Side-chain substitutions in a nanobody directed at a DUF192 protein

The target was a DUF192 domain-containing protein from Chloroflexota, modelled with this sequence: MPARWVTVYNAEGRPLARLRLCRSLACRGRGLMFRRALDEEDGLFFVFPRAGRWETAIHMFFVFFPIAAIWLDEEGRIVHAVEARPFRVYLPPRPARYLIEGSIRLLREAHVGEVWTWREDNGAS

The starting binder was a nanobody of 115 residues: QLQLVESGGGLVQAGGSMRLSCAASRNIRFYIMGWHRQAPGKQRELVAKILAEITDYADSVKGRFTISRDNTKNTVYLQMNSLKVEDTAVYYCAARLVLLSEKYWGQGTQVTVSS

Folding the sequences together gives this model.
């Protein structure tokens, strides 16, 4: 069965979050729109069809609370990490392939230049 | 559907200036807006793009062209200075909603730079 979840690990191999995998155009377009809040296990792991700065830009239209937005390049290196606020747009300063949208707690862990890894799973933690 | 209408093209002497406008049929705040051009016998190429205050330019136009936008008028501009004969092309306005892949195109406006 195709994976529906991603567990993200920091540079030391410690699990940070379990996020819903977001590959499809529909999922990426919807994002976290119309949500009331996130808990620590709630969020999205975006997989873009190609790497880029402009290709991985996001908007916070209809996202009504701040989130962590963490861009990873093709090797899993963090290239940008911000507290994304409602009704703003954000674009990484260097090309990314993946994006984590999750709890603002993740920002304490996210340091530009660190390499994060992940495992896709089908509902198991 | 987003509709885009370019204006401002025409004939201009080399070394001159010209400003293109692109009027959009709805709010462009969350769109990556851009200008592309296609010279005869060549492929369409990106000239400039803008999202919020962030811009990018083709190397061939850096320092001479400036992209800007007015969200209150849903309009994007391309100020073209120090025009060269090589800038002769049909210029197209393009828009893509952030996070989506669908591009919308205008019909194009001819810019002709004479020596």

Residues are numbered sequentially along each chain, not by an antibody scheme. The site was largely hydrophobic and lay mostly in loops. Target Trp54 was surrounded by binder Ile32, Lys49, Leu51, Ile54 and Asp56. The binder's CDR1 also reached target His59, Phe61, Phe87 and Val89, while CDR3 ran along Ala57, Ile58 and His59 and extended to Phe48 and the helical Leu25. All structures and effects described here were computed, and no binding was measured. Each step modified the best design so far, the incumbent, and was judged against it.

The first step changed valine 98 to proline and leucine 100 to isoleucine in CDR3. The pair was predicted to be harmless but no improvement, so the starting design stayed. Pro98 kept valine's contacts with target Ala57, Ile58 and His59, while residue 100 exchanged target Leu25 for Gly29. Binder Phe30 also lost touch with target His59.

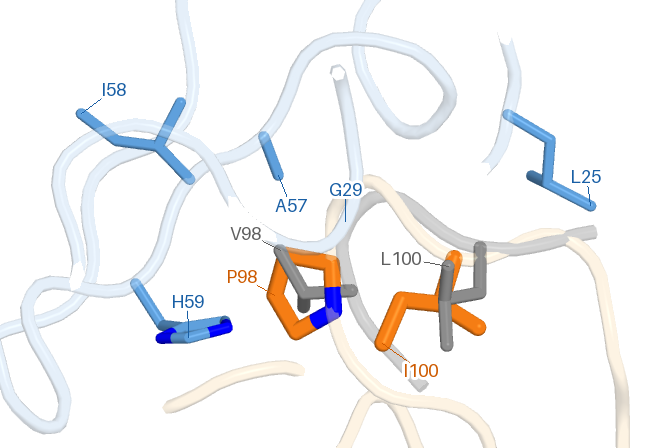
Valine 98 to proline and leucine 100 to isoleucine, with old side chains gray, new ones orange, and target Leu25, Gly29, Ala57, Ile58 and His59 blue. The close-ups each come from a single predicted structure, whose polar contacts are dashed; the text counts only contacts that most of the models share.

Changing valine 98 to tryptophan was predicted to be harmful. Valine had rested against target Ala57, Ile58 and His59, whereas the variant could not be placed reliably. The indole may have been too bulky for that space.

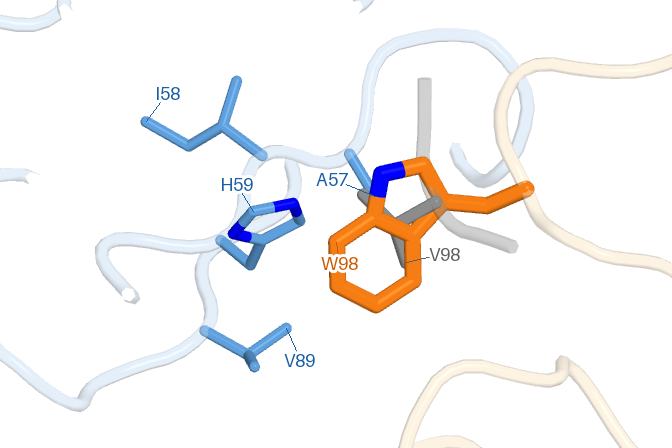
Valine 98 to tryptophan, beside target Ala57, Ile58, His59 and Val89.

In CDR2, leucine 51 to glutamine gave a variant predicted to bind far worse. Leucine had touched both Trp54 and Val89 of the target, and no dependable arrangement emerged with glutamine. A polar amide was probably a poor partner for those nonpolar side chains.

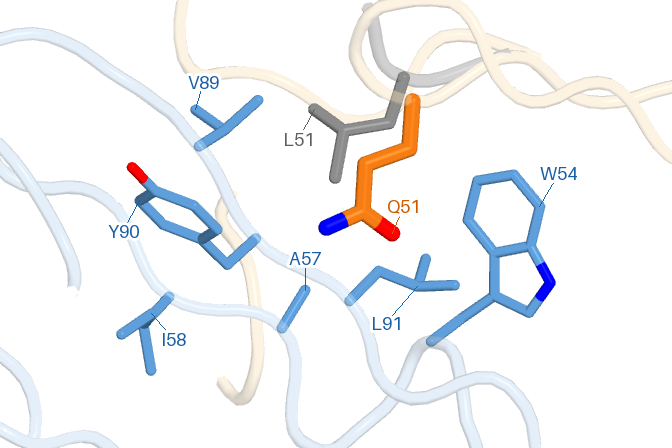
Leucine 51 to glutamine, laid onto the earlier design's pose, near target Trp54, Val89 and Leu91.

The substitution of phenylalanine 30 to isoleucine in CDR1 was predicted to be helpful and produced a new incumbent. Ile30 held on to target His59 and Phe61 but gave up Val89, while binder Arg29 gained a contact with Phe61. The smaller hydrophobic residue may have let the loop settle more closely against that ring.

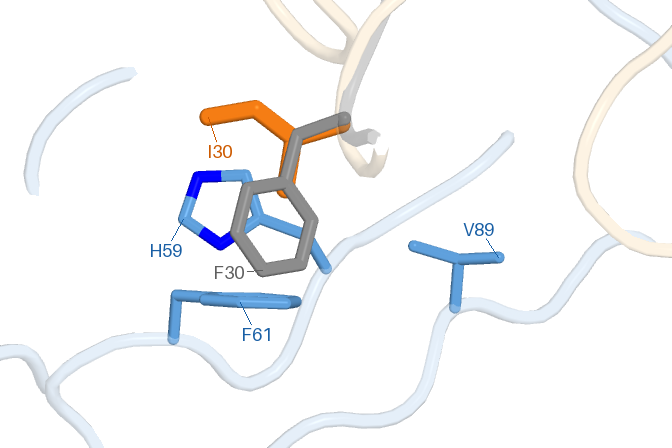
Phenylalanine 30 to isoleucine, with target His59, Phe61 and Val89.

Next, leucine 99 to arginine in CDR3 left predicted binding about the same and was not kept. In the incumbent, leucine lay against target Arg28, Phe48 and Ile58. Arginine lost Phe48 but formed a salt bridge with target Glu101, a hydrogen bond to the backbone of His59, and another from its own backbone to Arg28. These polar gains may only have offset the lost packing and the cost of stripping water from a charge.

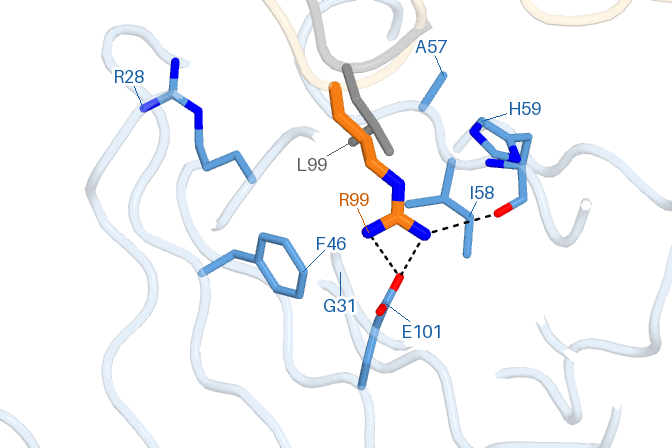
Leucine 99 to arginine, among target Arg28, Ile58, His59 and Glu101.

At the same position, leucine 99 to histidine was predicted to be harmful. Histidine retained all of leucine's partners and added hydrogen bonds to the backbones of target Arg28 and Ala57. The contacts therefore did not explain the decline, although partly burying a polar ring can cost more than its hydrogen bonds return.

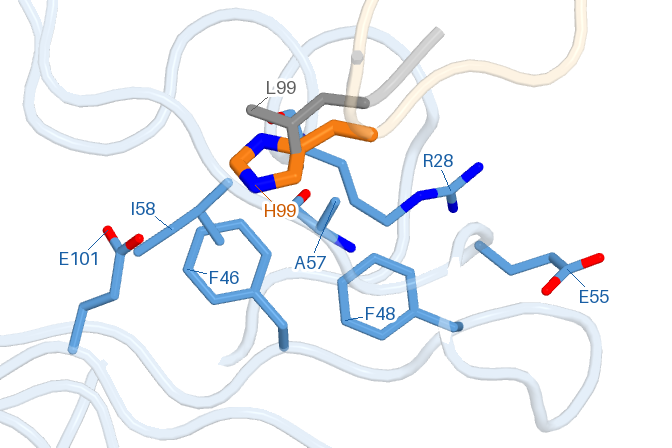
Leucine 99 to histidine, among target Arg28, Phe48, Ala57 and Ile58.

With leucine 51 changed to methionine, the nanobody was predicted to bind far worse. No credible pose replaced the one in which leucine met target Trp54 and Val89. Since both methionine and glutamine failed, this CDR2 position probably depended on leucine's branched shape, with hydrophobicity alone being insufficient.

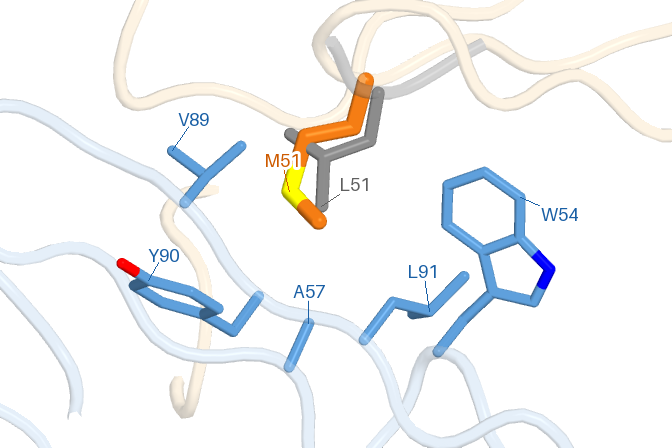
Leucine 51 to methionine, near target Trp54, Val89 and Leu91.

Nearby in CDR2, isoleucine 54 to valine was predicted to improve binding and was carried forward. Valine, smaller by one carbon, touched the same target residues, Trp54 and Leu91, while binder Arg96 lost its hydrogen bond to the backbone of Trp54. Nothing in these contacts accounted for the gain, though the shorter side chain may have fitted more easily.

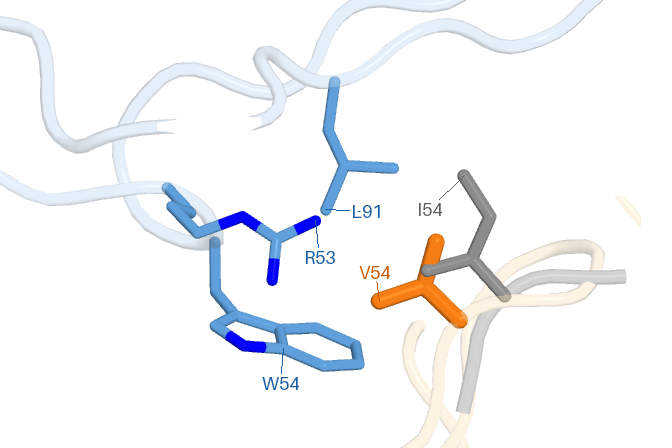
Isoleucine 54 to valine, beside target Arg53, Trp54 and Leu91.

The following step combined isoleucine 30 to leucine in CDR1 with leucine 99 to phenylalanine in CDR3, and was predicted to be very harmful. Ile30 had contacted target His59 and Phe61, and Leu99 target Phe48 and Ile58, but the variant's placement was uncertain. Both replacements were hydrophobic, which suggested a problem of shape or size, though neither could be blamed individually.

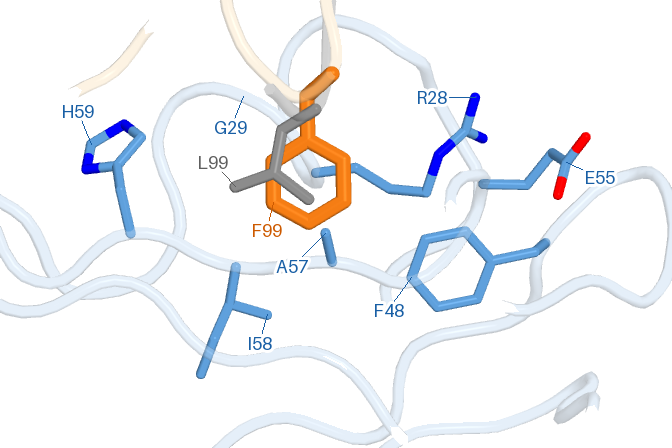
Leucine 99 to phenylalanine, with target Arg28, Phe48, Ala57 and Ile58.

Changing serine 101 to arginine in CDR3 yielded a design predicted to bind worse. Both residues only grazed target Leu25, and binder Leu99 gained a contact with target Ala57, so the packing offered no clear cause. A positive charge may have been unwelcome near the helical part of the site, which included target Arg28.

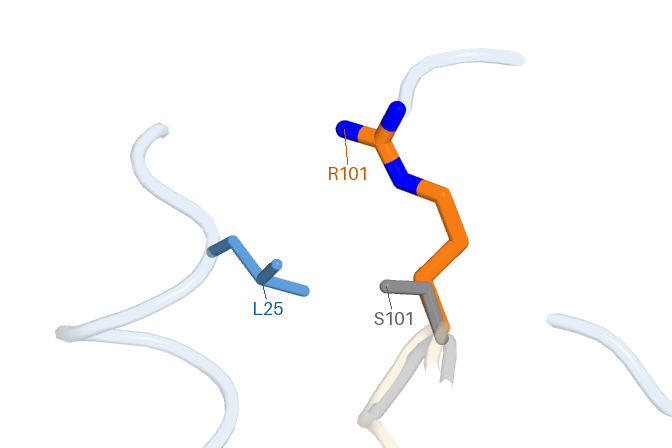
Serine 101 to arginine, beside target Leu25.

Two CDR3 substitutions, arginine 96 to lysine and serine 101 to aspartate, were together predicted to be helpful, and both entered the incumbent. Arg96 had by then only brushed target Trp54, and Lys96 made no consistent contact with the target. Asp101 rested against target Leu25, which serine had scarcely reached. That contact or the added negative charge could have contributed, but the effects of the two substitutions were not separated.

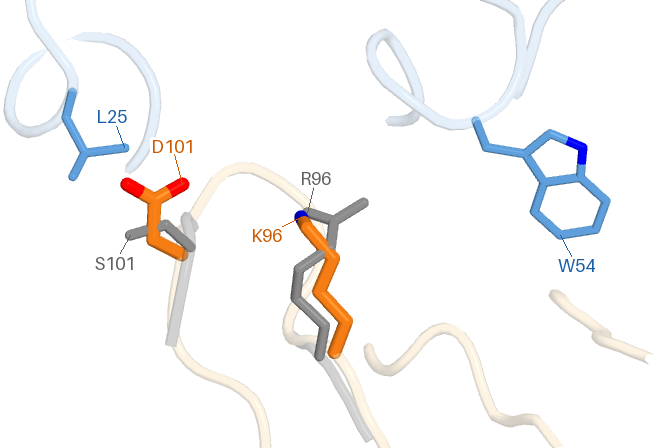
Arginine 96 to lysine and serine 101 to aspartate, with target Leu25 and Trp54.

Returning valine 54 to isoleucine was predicted to be harmful. Either residue again contacted target Trp54 and Leu91, leaving the cause unresolved. The result nevertheless agreed with the earlier comparison, so the preference for valine in CDR2 held in both backgrounds.

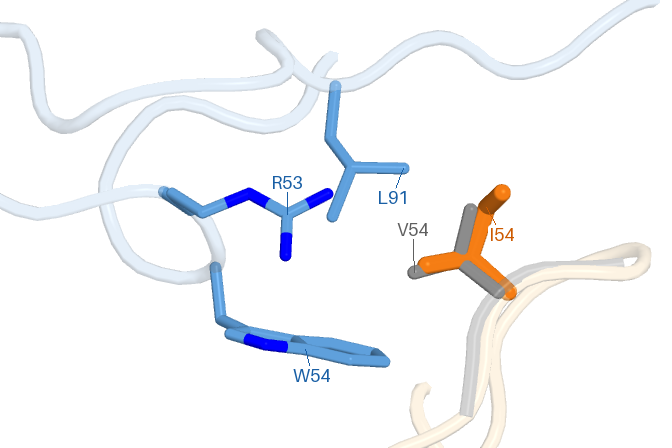
Valine 54 to isoleucine, beside target Arg53, Trp54 and Leu91.

When valine 98 was changed to tyrosine, predicted binding became far worse. As with tryptophan, no reliable pose was obtained. The two results suggested that the space valine occupied against target Ala57, Ile58 and His59 could not take a large aromatic ring.

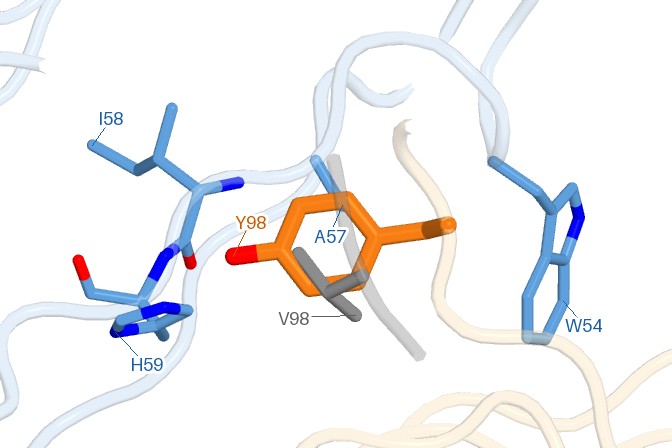
Valine 98 to tyrosine, near target Trp54, Ala57, Ile58 and His59.

In CDR1, the variant carrying isoleucine 30 to glutamine was predicted to bind worse. Glutamine still reached target His59 and Phe61. The difference presumably lay in the quality of the contact, with a branched hydrocarbon suiting those rings better than a flexible amide.

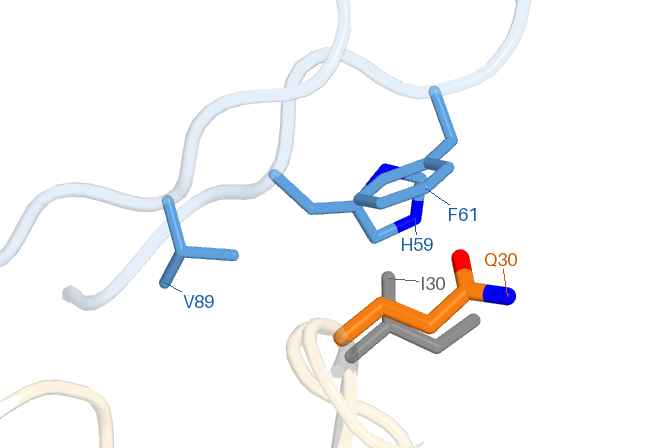
Isoleucine 30 to glutamine, with target His59, Phe61 and Val89.

The substitution of isoleucine 50 to alanine in CDR2 was predicted to be harmless, and with no gain the incumbent remained. Neither side chain made more than marginal contact with target Trp54, which probably explained why this position tolerated a large loss of bulk.

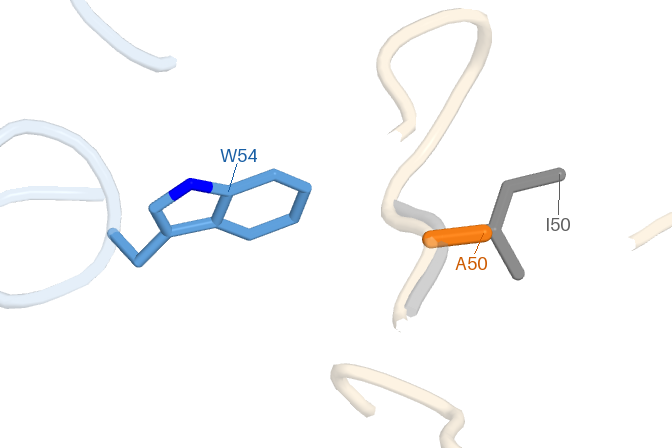
Isoleucine 50 to alanine, near target Trp54.

Valine 98 to proline, now made alone, was predicted to be very harmful. Proline kept target Ala57 and Ile58 but lost His59. Binder Leu99 picked up target Thr56 and Ala57, yet binder Arg29 lost its hydrogen bond to the backbone of target Phe87, and Asp101 parted from target Leu25. Proline's constrained backbone may have shifted CDR3 and disturbed the wider interface. It had been tolerated in the first step, alongside Ile100 and on the starting design, so its effect appeared to depend on the surrounding sequence.

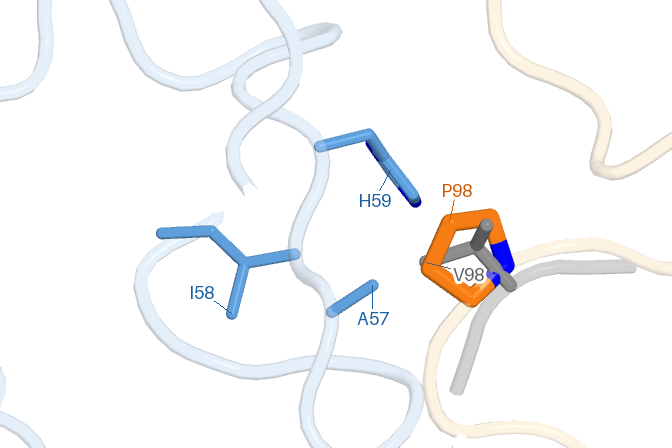
Valine 98 to proline, beside target Ala57, Ile58 and His59.

Changing leucine 100 to valine in CDR3 was predicted to weaken binding. Leucine had lain against target Leu25 and Gly29, whereas valine hardly reached either, and binder Asp101 also lost its contact with Leu25. Valine was probably too short to hold the loop against this helical surface.

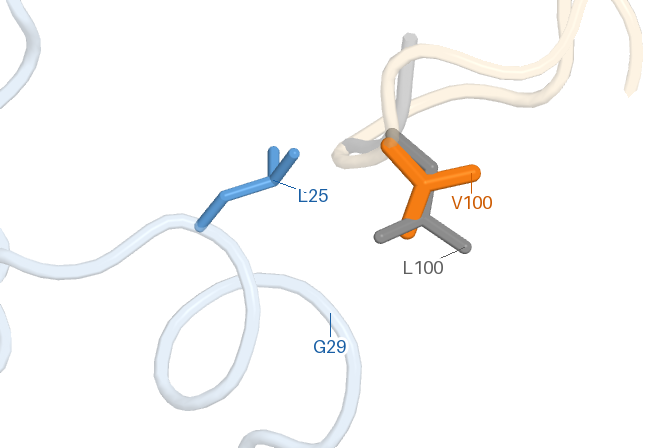
Leucine 100 to valine, with target Leu25 and Gly29.

The best design overall thus carried phenylalanine 30 to isoleucine, isoleucine 54 to valine, arginine 96 to lysine and serine 101 to aspartate. It was predicted to bind far better than the start, and its interface was modelled with moderate confidence. Its sequence was: QLQLVESGGGLVQAGGSMRLSCAASRNIRIYIMGWHRQAPGKQRELVAKILAEVTDYADSVKGRFTISRDNTKNTVYLQMNSLKVEDTAVYYCAAKLVLLDEKYWGQGTQVTVSS

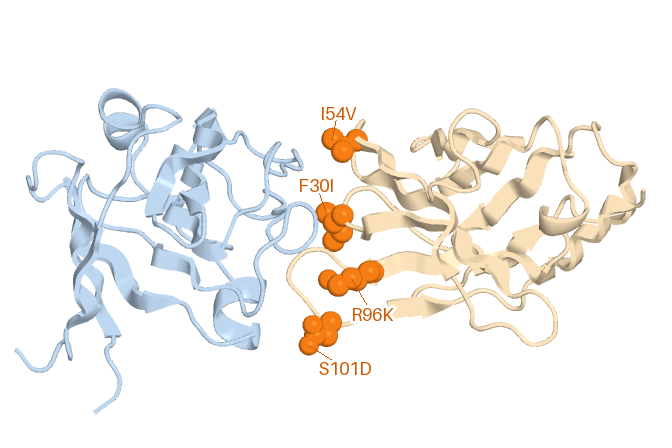
The whole final complex, with the target pale blue, the binder pale orange and the side chains that differ from the start as orange spheres.

For this target, the predictions favored compact hydrophobic side chains of closely matched shape. Target Trp54 was enclosed by binder Ile32, Lys49, Leu51, Val54 and Asp56, with leucine strongly preferred at 51 and valine preferred to isoleucine at 54; the other three were not varied. In CDR1, isoleucine at 30 suited target His59 and Phe61, while the unvaried Arg29 bonded to the backbone of target Phe87. In CDR3, the favored residues were a small valine at 98 against target Ala57 to His59, leucine at 99 against Phe48 and Ile58, with arginine an equal alternative, and a leucine at 100 long enough to reach Leu25 and Gly29. Binder Lys96 and Asp101 were favored as a pair.

The predictions argued against large aromatics at 98, and against proline there in the final background. They also disfavored glutamine or methionine at 51, glutamine at 30, histidine at 99, Leu30 combined with Phe99, valine at 100 and arginine at 101. Added hydrogen bonds at 99 brought no predicted gain, and fit appeared to matter more at this site than extra bulk or polar contacts.